# Substitutions in a minibinder against a peptidase A2 domain-containing protein

The target was a peptidase A2 domain-containing protein.

Target sequence: MGTFRYPIVVYDPEGKNKREIQALVDTGATYTWIPRPILEDLGYRPSFKQRLRLADGNIIVRDGCEAVVEIDGARRTTVVIFGDPDSEALLGAVTLEQFSLAPDPVTKRLIPVEALLMGFLNRPS

Starting binder sequence: SKEDYIRETEATIRLLKRLRRNAKRRGYRPIAIALRLFIRILKPIREYFRLTDDEEGRKELLDYILNEIDNFFKRYPDEIEELKREN

Structure prediction before any mutation:
Amino acid sequence: MGTFRYPIVVYDPEGKNKREIQALVDTGATYTWIPRPILEDLGYRPSFKQRLRLADGNIIVRDGCEAVVEIDGARRTTVVIFGDPDSEALLGAVTLEQFSLAPDPVTKRLIPVEALLMGFLNRPS
Amino acid sequence: SKEDYIRETEATIRLLKRLRRNAKRRGYRPIAIALRLFIRILKPIREYFRLTDDEEGRKELLDYILNEIDNFFKRYPDEIEELKREN
């Protein structure tokens, strides 16, 4: 279950064309999901297949690739799963760990993991 | 109580560290990565409880992350049970 939406930018493989999208932050999801049309419009094609366990326990196989993603100005290549058209994009635990970001559901922001304690200490009560 | 939340957080960290070591040994890489993220979130929550008396605001975050861990475990029930039996 997601907690809040957060802007991310997906770049084409050469870093020239981009799409800004809203992704549901979901640390319960292993991988990041991006709707297939967004990835295909940027020129990504499937490069592997991934077995995935859904929340209901069913196992499915989906296409995946590595895509260039930017969050709060930091850009990384991360594993993404091709989602169904019109599905919601998800920002998953593997990508968050790669970016060293953690969700703060109270403020609805992603915070660098190393800054969490100081953020908590400085938060108004 | 504050001491109860600190104790629960420490126990959760210890469990996740053990599960992460076991996941790494078995090559369960995405599980190991997610467990590391949860550990990295839990540690500053524990320290906040130690350093302050503002229990309410940080209880919300602890409850949130514990629910996320539980949801993650439900997606890997066989793997998590296997990892718990080791060590």

All structures and effects on binding were computed predictions, not measurements.

1. P44Y replaced a proline in the binder's second helix that rested against target L116 and L117. The variant was predicted to bind far worse than the starting design, which remained the running best. The tyrosine also reached target V113 and E114, but binder R40 and R75 lost hydrogen bonds to target S100 and R53, respectively. The bulky ring may have shifted a closely fitting helix.

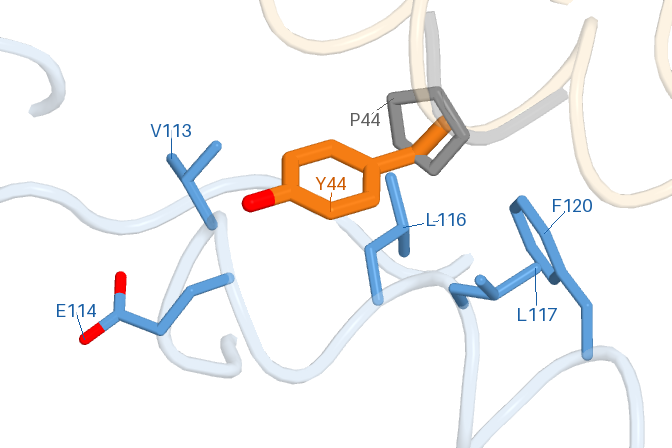
P44Y is shown with the old side chain in gray, the new one in orange, and target V113, E114, L116, L117 and F120 in blue. In every panel, a dashed line is a polar contact in that particular model; the discussion ignores those that don't recur across predictions.

2. I41K put a positive charge in helix 2, where the isoleucine had touched target A102. The likely result was a large loss in affinity, and the substitution was dropped. No reliable bound arrangement was obtained, possibly because a snug, nonpolar site could not accommodate a long, charged side chain.

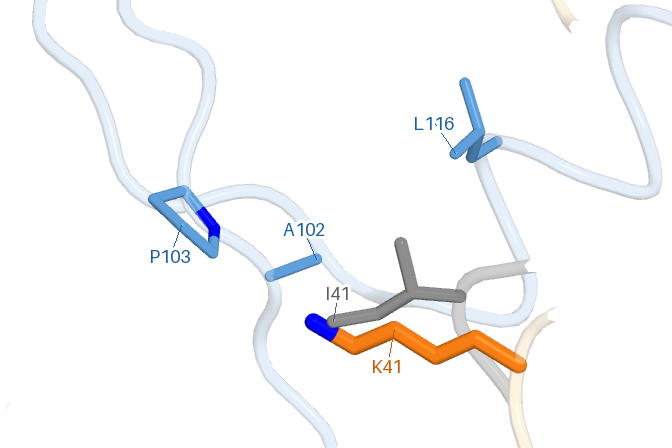
I41K is shown with target A102, P103 and L116.

3. G57M added a side chain in helix 3, where the glycine had only grazed target R123. Predicted affinity rose, and this variant became the running best. The methionine lay against target M1 and V106, and binder D78 gained a salt bridge to target R53, although binder R36 and L51 lost some packing. Covering an unused hydrophobic patch probably accounted for the gain.

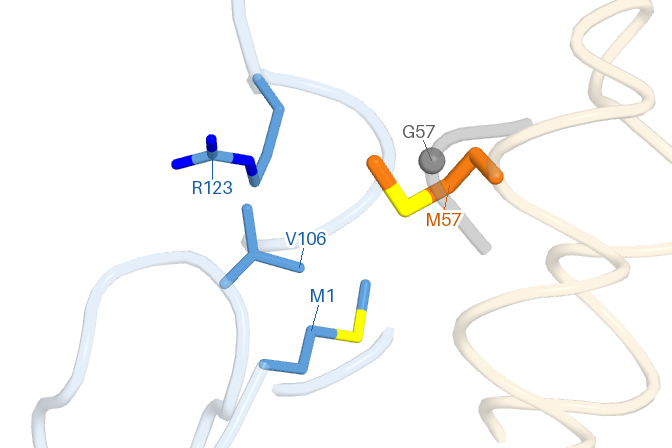
G57M is shown with target M1, V106 and R123.

4. I33E replaced a helix 2 isoleucine that sat against target V94 and E97. The substitution was expected to weaken the complex greatly and was not kept. The binder could not be placed with confidence. A carboxylate here would plausibly have given up hydrophobic contact with the valine while repelling the target's glutamate.

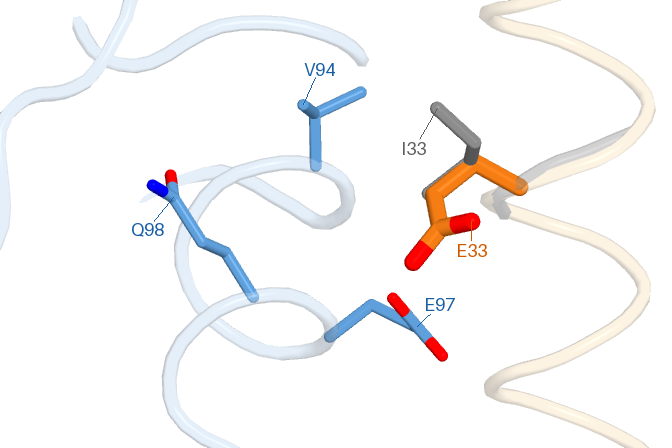
I33E is overlaid on the earlier design's pose, beside target V94, E97 and Q98.

5. R40V removed a helix 2 arginine that formed salt bridges with target E97 and E114, hydrogen-bonded to S100 and touched V113. The binder bearing it was predicted to hold the target far less well than the running best and was discarded. Of those partners, valine retained only V113. The loss most likely reflected a polar network that a short, uncharged side chain could not sustain.

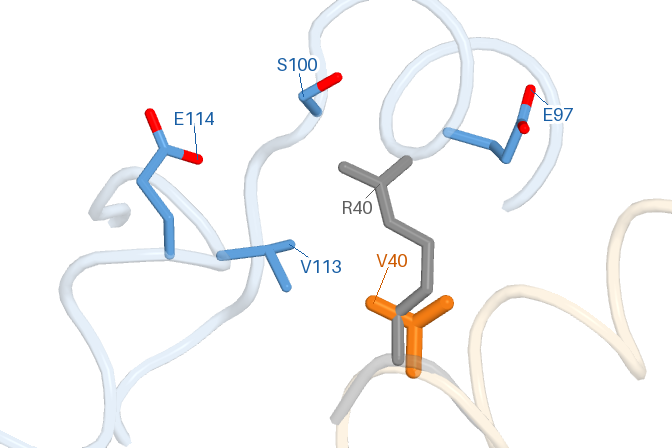
R40V is shown with target E97, S100, V113 and E114.

6. I45Y introduced an aromatic ring in helix 2, where the isoleucine had contacted target F120. The prediction was a gain in affinity, and the substitution joined G57M in the running best. The tyrosine spanned target L116 and F120, while binder I41 lost its contact with L116. The broader side chain may have covered this hydrophobic face of the target helix more fully.

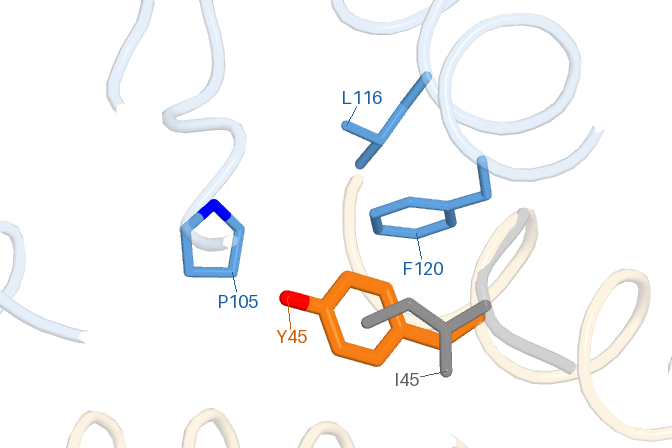
I45Y is shown with target P105, L116 and F120.

7. R36H replaced a helix 2 arginine that formed a salt bridge with target E97. Computed affinity stayed about where it was, so the running best was retained. Histidine hydrogen-bonded to the same glutamate, and binder R75 gained contact with target A55. A polar contact apparently served about as well as the ion pair.

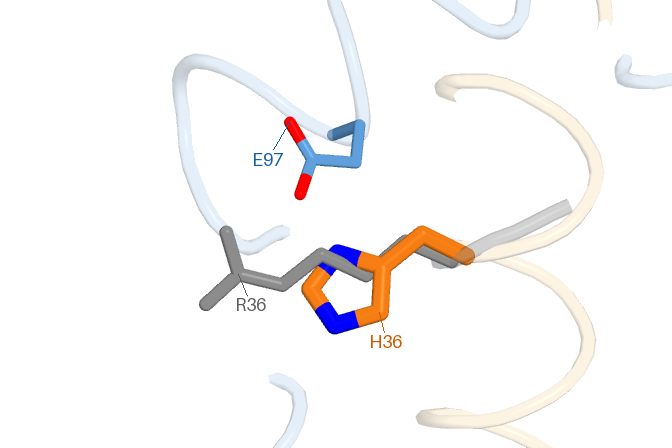
R36H is shown with target E97.

8. I41W placed a tryptophan in helix 2, where the isoleucine had met target A102. It was expected to destabilize the complex severely and was rejected. As with lysine, no dependable binding geometry emerged. Since tryptophan is largely nonpolar, the result suggested that this site restricted size as well as charge.

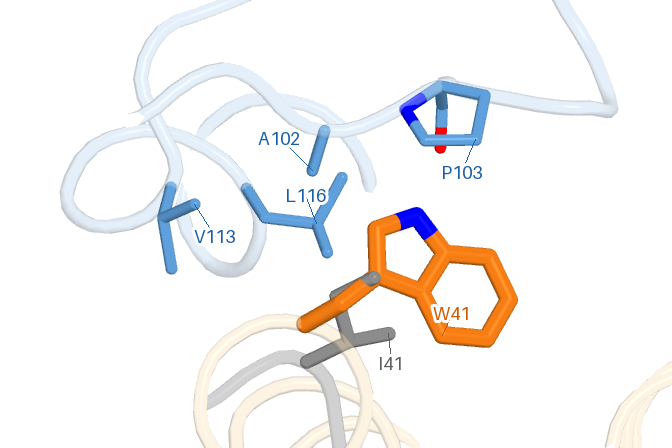
I41W is overlaid on the earlier design's pose, beside target A102, P103, V113 and L116.

9. Y64V shortened a helix 3 residue that leaned on target M1 and P105. This binder was predicted to bind less tightly than the running best and was set aside. Valine kept the proline contact but did not reach target M1, which also lost its contacts with binder E60 and L61. The ring probably helped hold this cluster together.

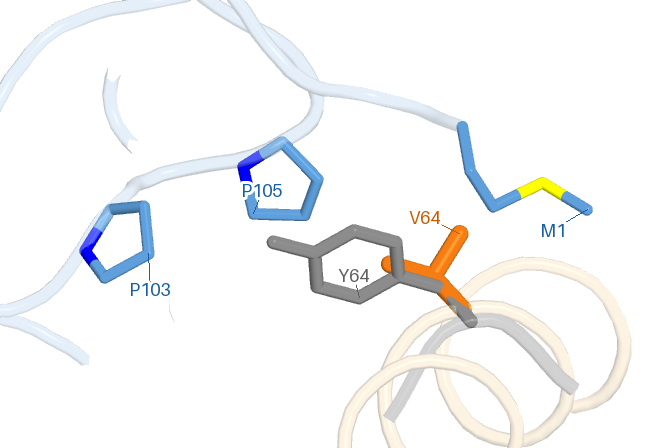
Y64V is shown with target M1, P103 and P105.

10. L37Y enlarged a helix 2 residue nestled against target A93, L96 and E97. It probably made no real difference to predicted affinity, and leucine was retained. Tyrosine preserved those contacts, reached target T27 and L101, and hydrogen-bonded to the L101 backbone. The site seemed to have room for a ring, but the contacts did not explain the lack of a gain.

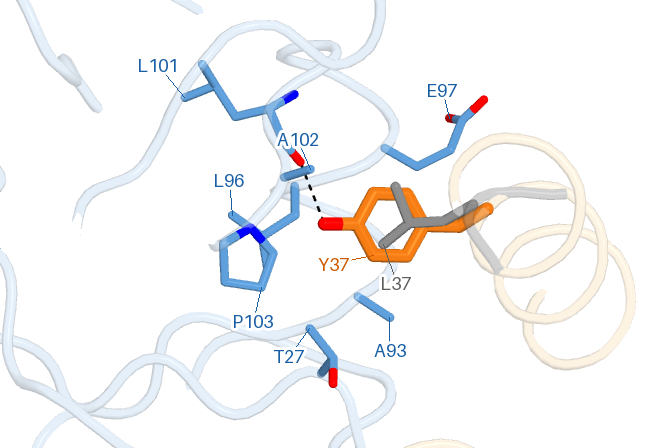
L37Y is shown with target residues including T27, A93, L96, E97 and L101.

11. R36K exchanged the helix 2 arginine paired with target E97 for another basic residue. Modelled affinity held roughly steady, and the substitution was not adopted. Lysine maintained the salt bridge and also lay against the glutamate, consistent with a position that accepted several kinds of hydrogen-bond donor.

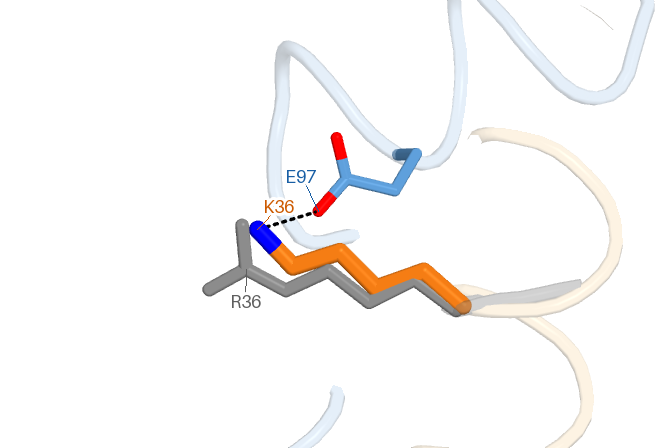
R36K is shown with target E97.

12. R75I replaced a helix 3 arginine that hydrogen-bonded to the backbone of target G28 and, through its own backbone, to target R53. The complex was expected to remain about as strong, and the running best stood. Isoleucine only brushed target G28, A29 and T30, while binder F72 gained contact with G28. That packing may have compensated, or the original bonds may have contributed little.

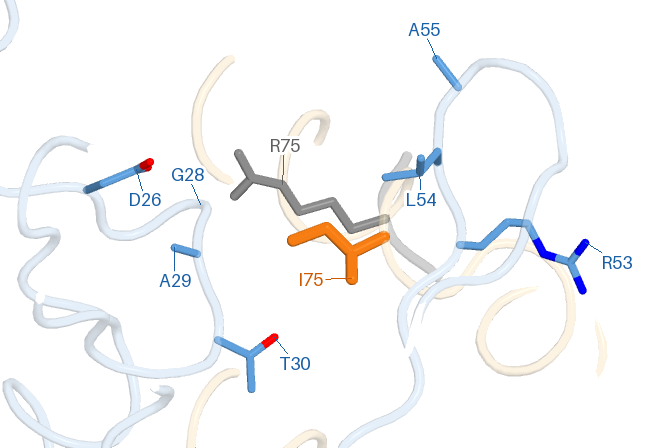
R75I is shown with target residues including G28, A29, T30 and R53.

13. Y76N altered the loop after helix 3, where the tyrosine both touched and hydrogen-bonded to target T30. The variant was predicted to bind better than the running best and took its place. Asparagine kept the hydrogen bond without the packing, and binder F72 gained contact with target G28. The smaller residue may have let this end of the binder settle more comfortably against the target loop.

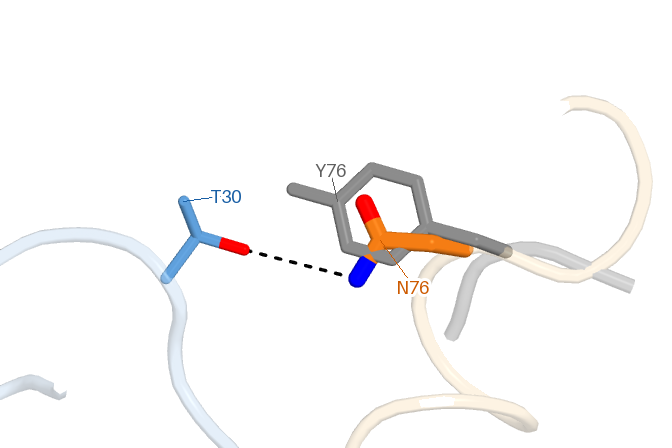
Y76N is shown with target T30.

14. L51K introduced a charge in helix 2, where the leucine had touched target L121. The prediction indicated no real change in affinity, so leucine stayed. Lysine made the same contact, presumably through the hydrocarbon part of its side chain while its charged tip remained in solvent.

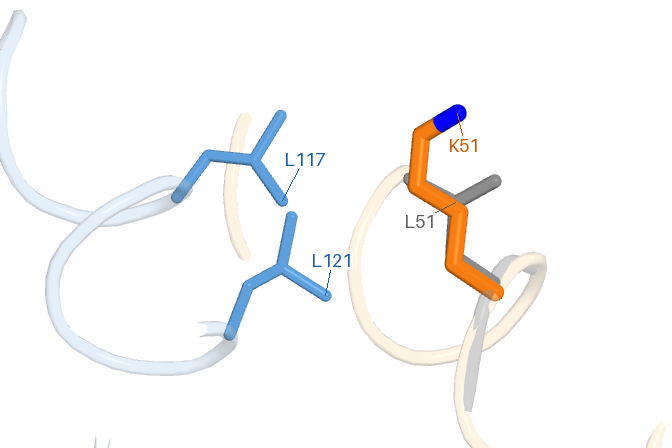
L51K is shown with target L117 and L121.

15. P30H replaced a helix 2 proline that lay against target Y31. Computed affinity was essentially unchanged, and the substitution was not carried forward. Histidine kept that contact, added a hydrogen bond to Y31 and reached target V94. These additions may have been offset by the cost of removing water from polar groups.

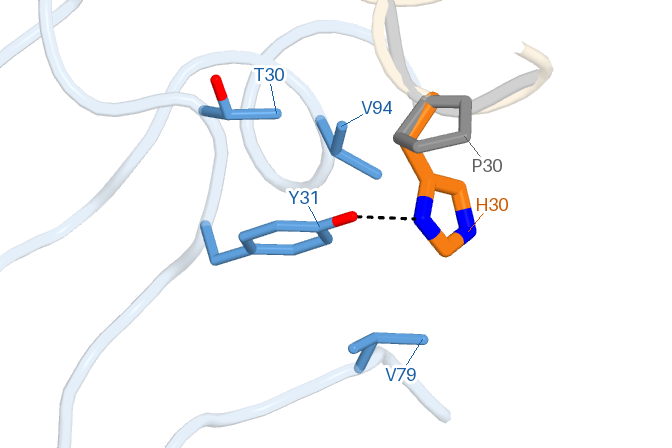
P30H is shown with target T30, Y31, V79 and V94.

16. L37N put a small amide in helix 2, where the leucine had contacted target A93, L96 and E97. It was expected to weaken the complex and was dropped. Asparagine retained only the E97 contact, and binder M57 lost touch with target M1. Together with the tolerance of tyrosine, this suggested that the position needed a substantial nonpolar surface.

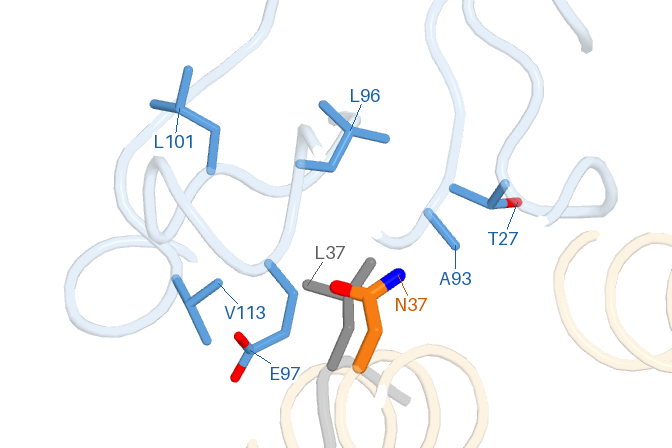
L37N is shown with target residues including A93, L96 and E97.

17. P30D placed an acidic residue in helix 2, where the proline had touched target Y31. The variant was predicted to bind about as well as the running best, which was kept. Like histidine, aspartate hydrogen-bonded to target Y31 and touched both Y31 and V94. Contact with target M1 passed from binder M57 to Y64. Position 30 appeared to tolerate quite different chemistries.

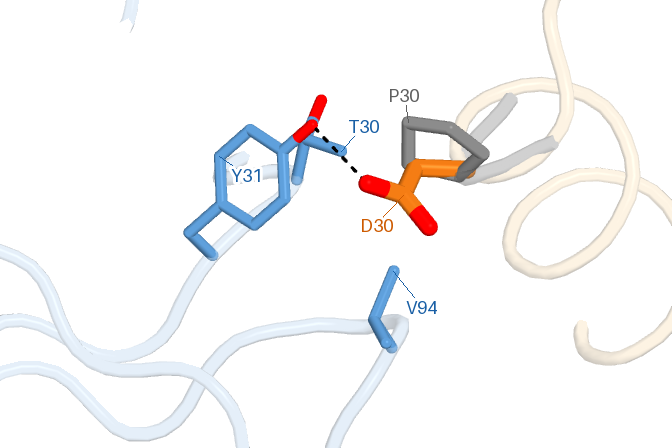
P30D is shown with target T30, Y31 and V94.

The best design overall combined G57M, I45Y and Y76N. It was predicted to bind far better than the starting design, and its interface was modelled with confidence.

Final binder sequence: SKEDYIRETEATIRLLKRLRRNAKRRGYRPIAIALRLFIRILKPYREYFRLTDDEEMRKELLDYILNEIDNFFKRNPDEIEELKREN

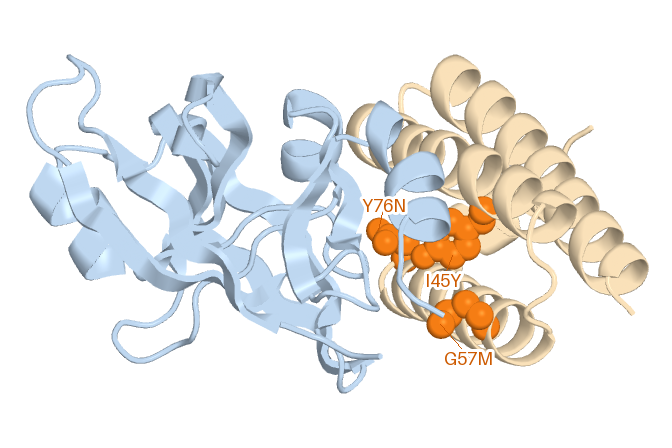
The final complex is shown with the target in pale blue, the binder in pale orange and the side chains that differ from the start as orange spheres.

Overall, the predictions favored a closely fitted hydrophobic face on binder helix 2: isoleucines at 33 and 41, leucine or tyrosine at 37, the compact proline at 44, and tyrosine at 45 against target L116 and F120. Beside it, they favored arginine at 40, bridging target E97 and E114. On helix 3, methionine at 57 and an aromatic ring at 64 suited the patch formed by target M1, P105 and V106, while a small hydrogen-bonding residue at loop position 76 suited target T30. Binder positions 30, 36, 51 and 75 tolerated the substitutions tried, and extra contacts alone did not ensure a gain. The predictions argued against an acid at 33, a small polar residue at 37, a short nonpolar residue at 40, positive charge or extra bulk at 41, a large ring at 44, and loss of the ring at 64.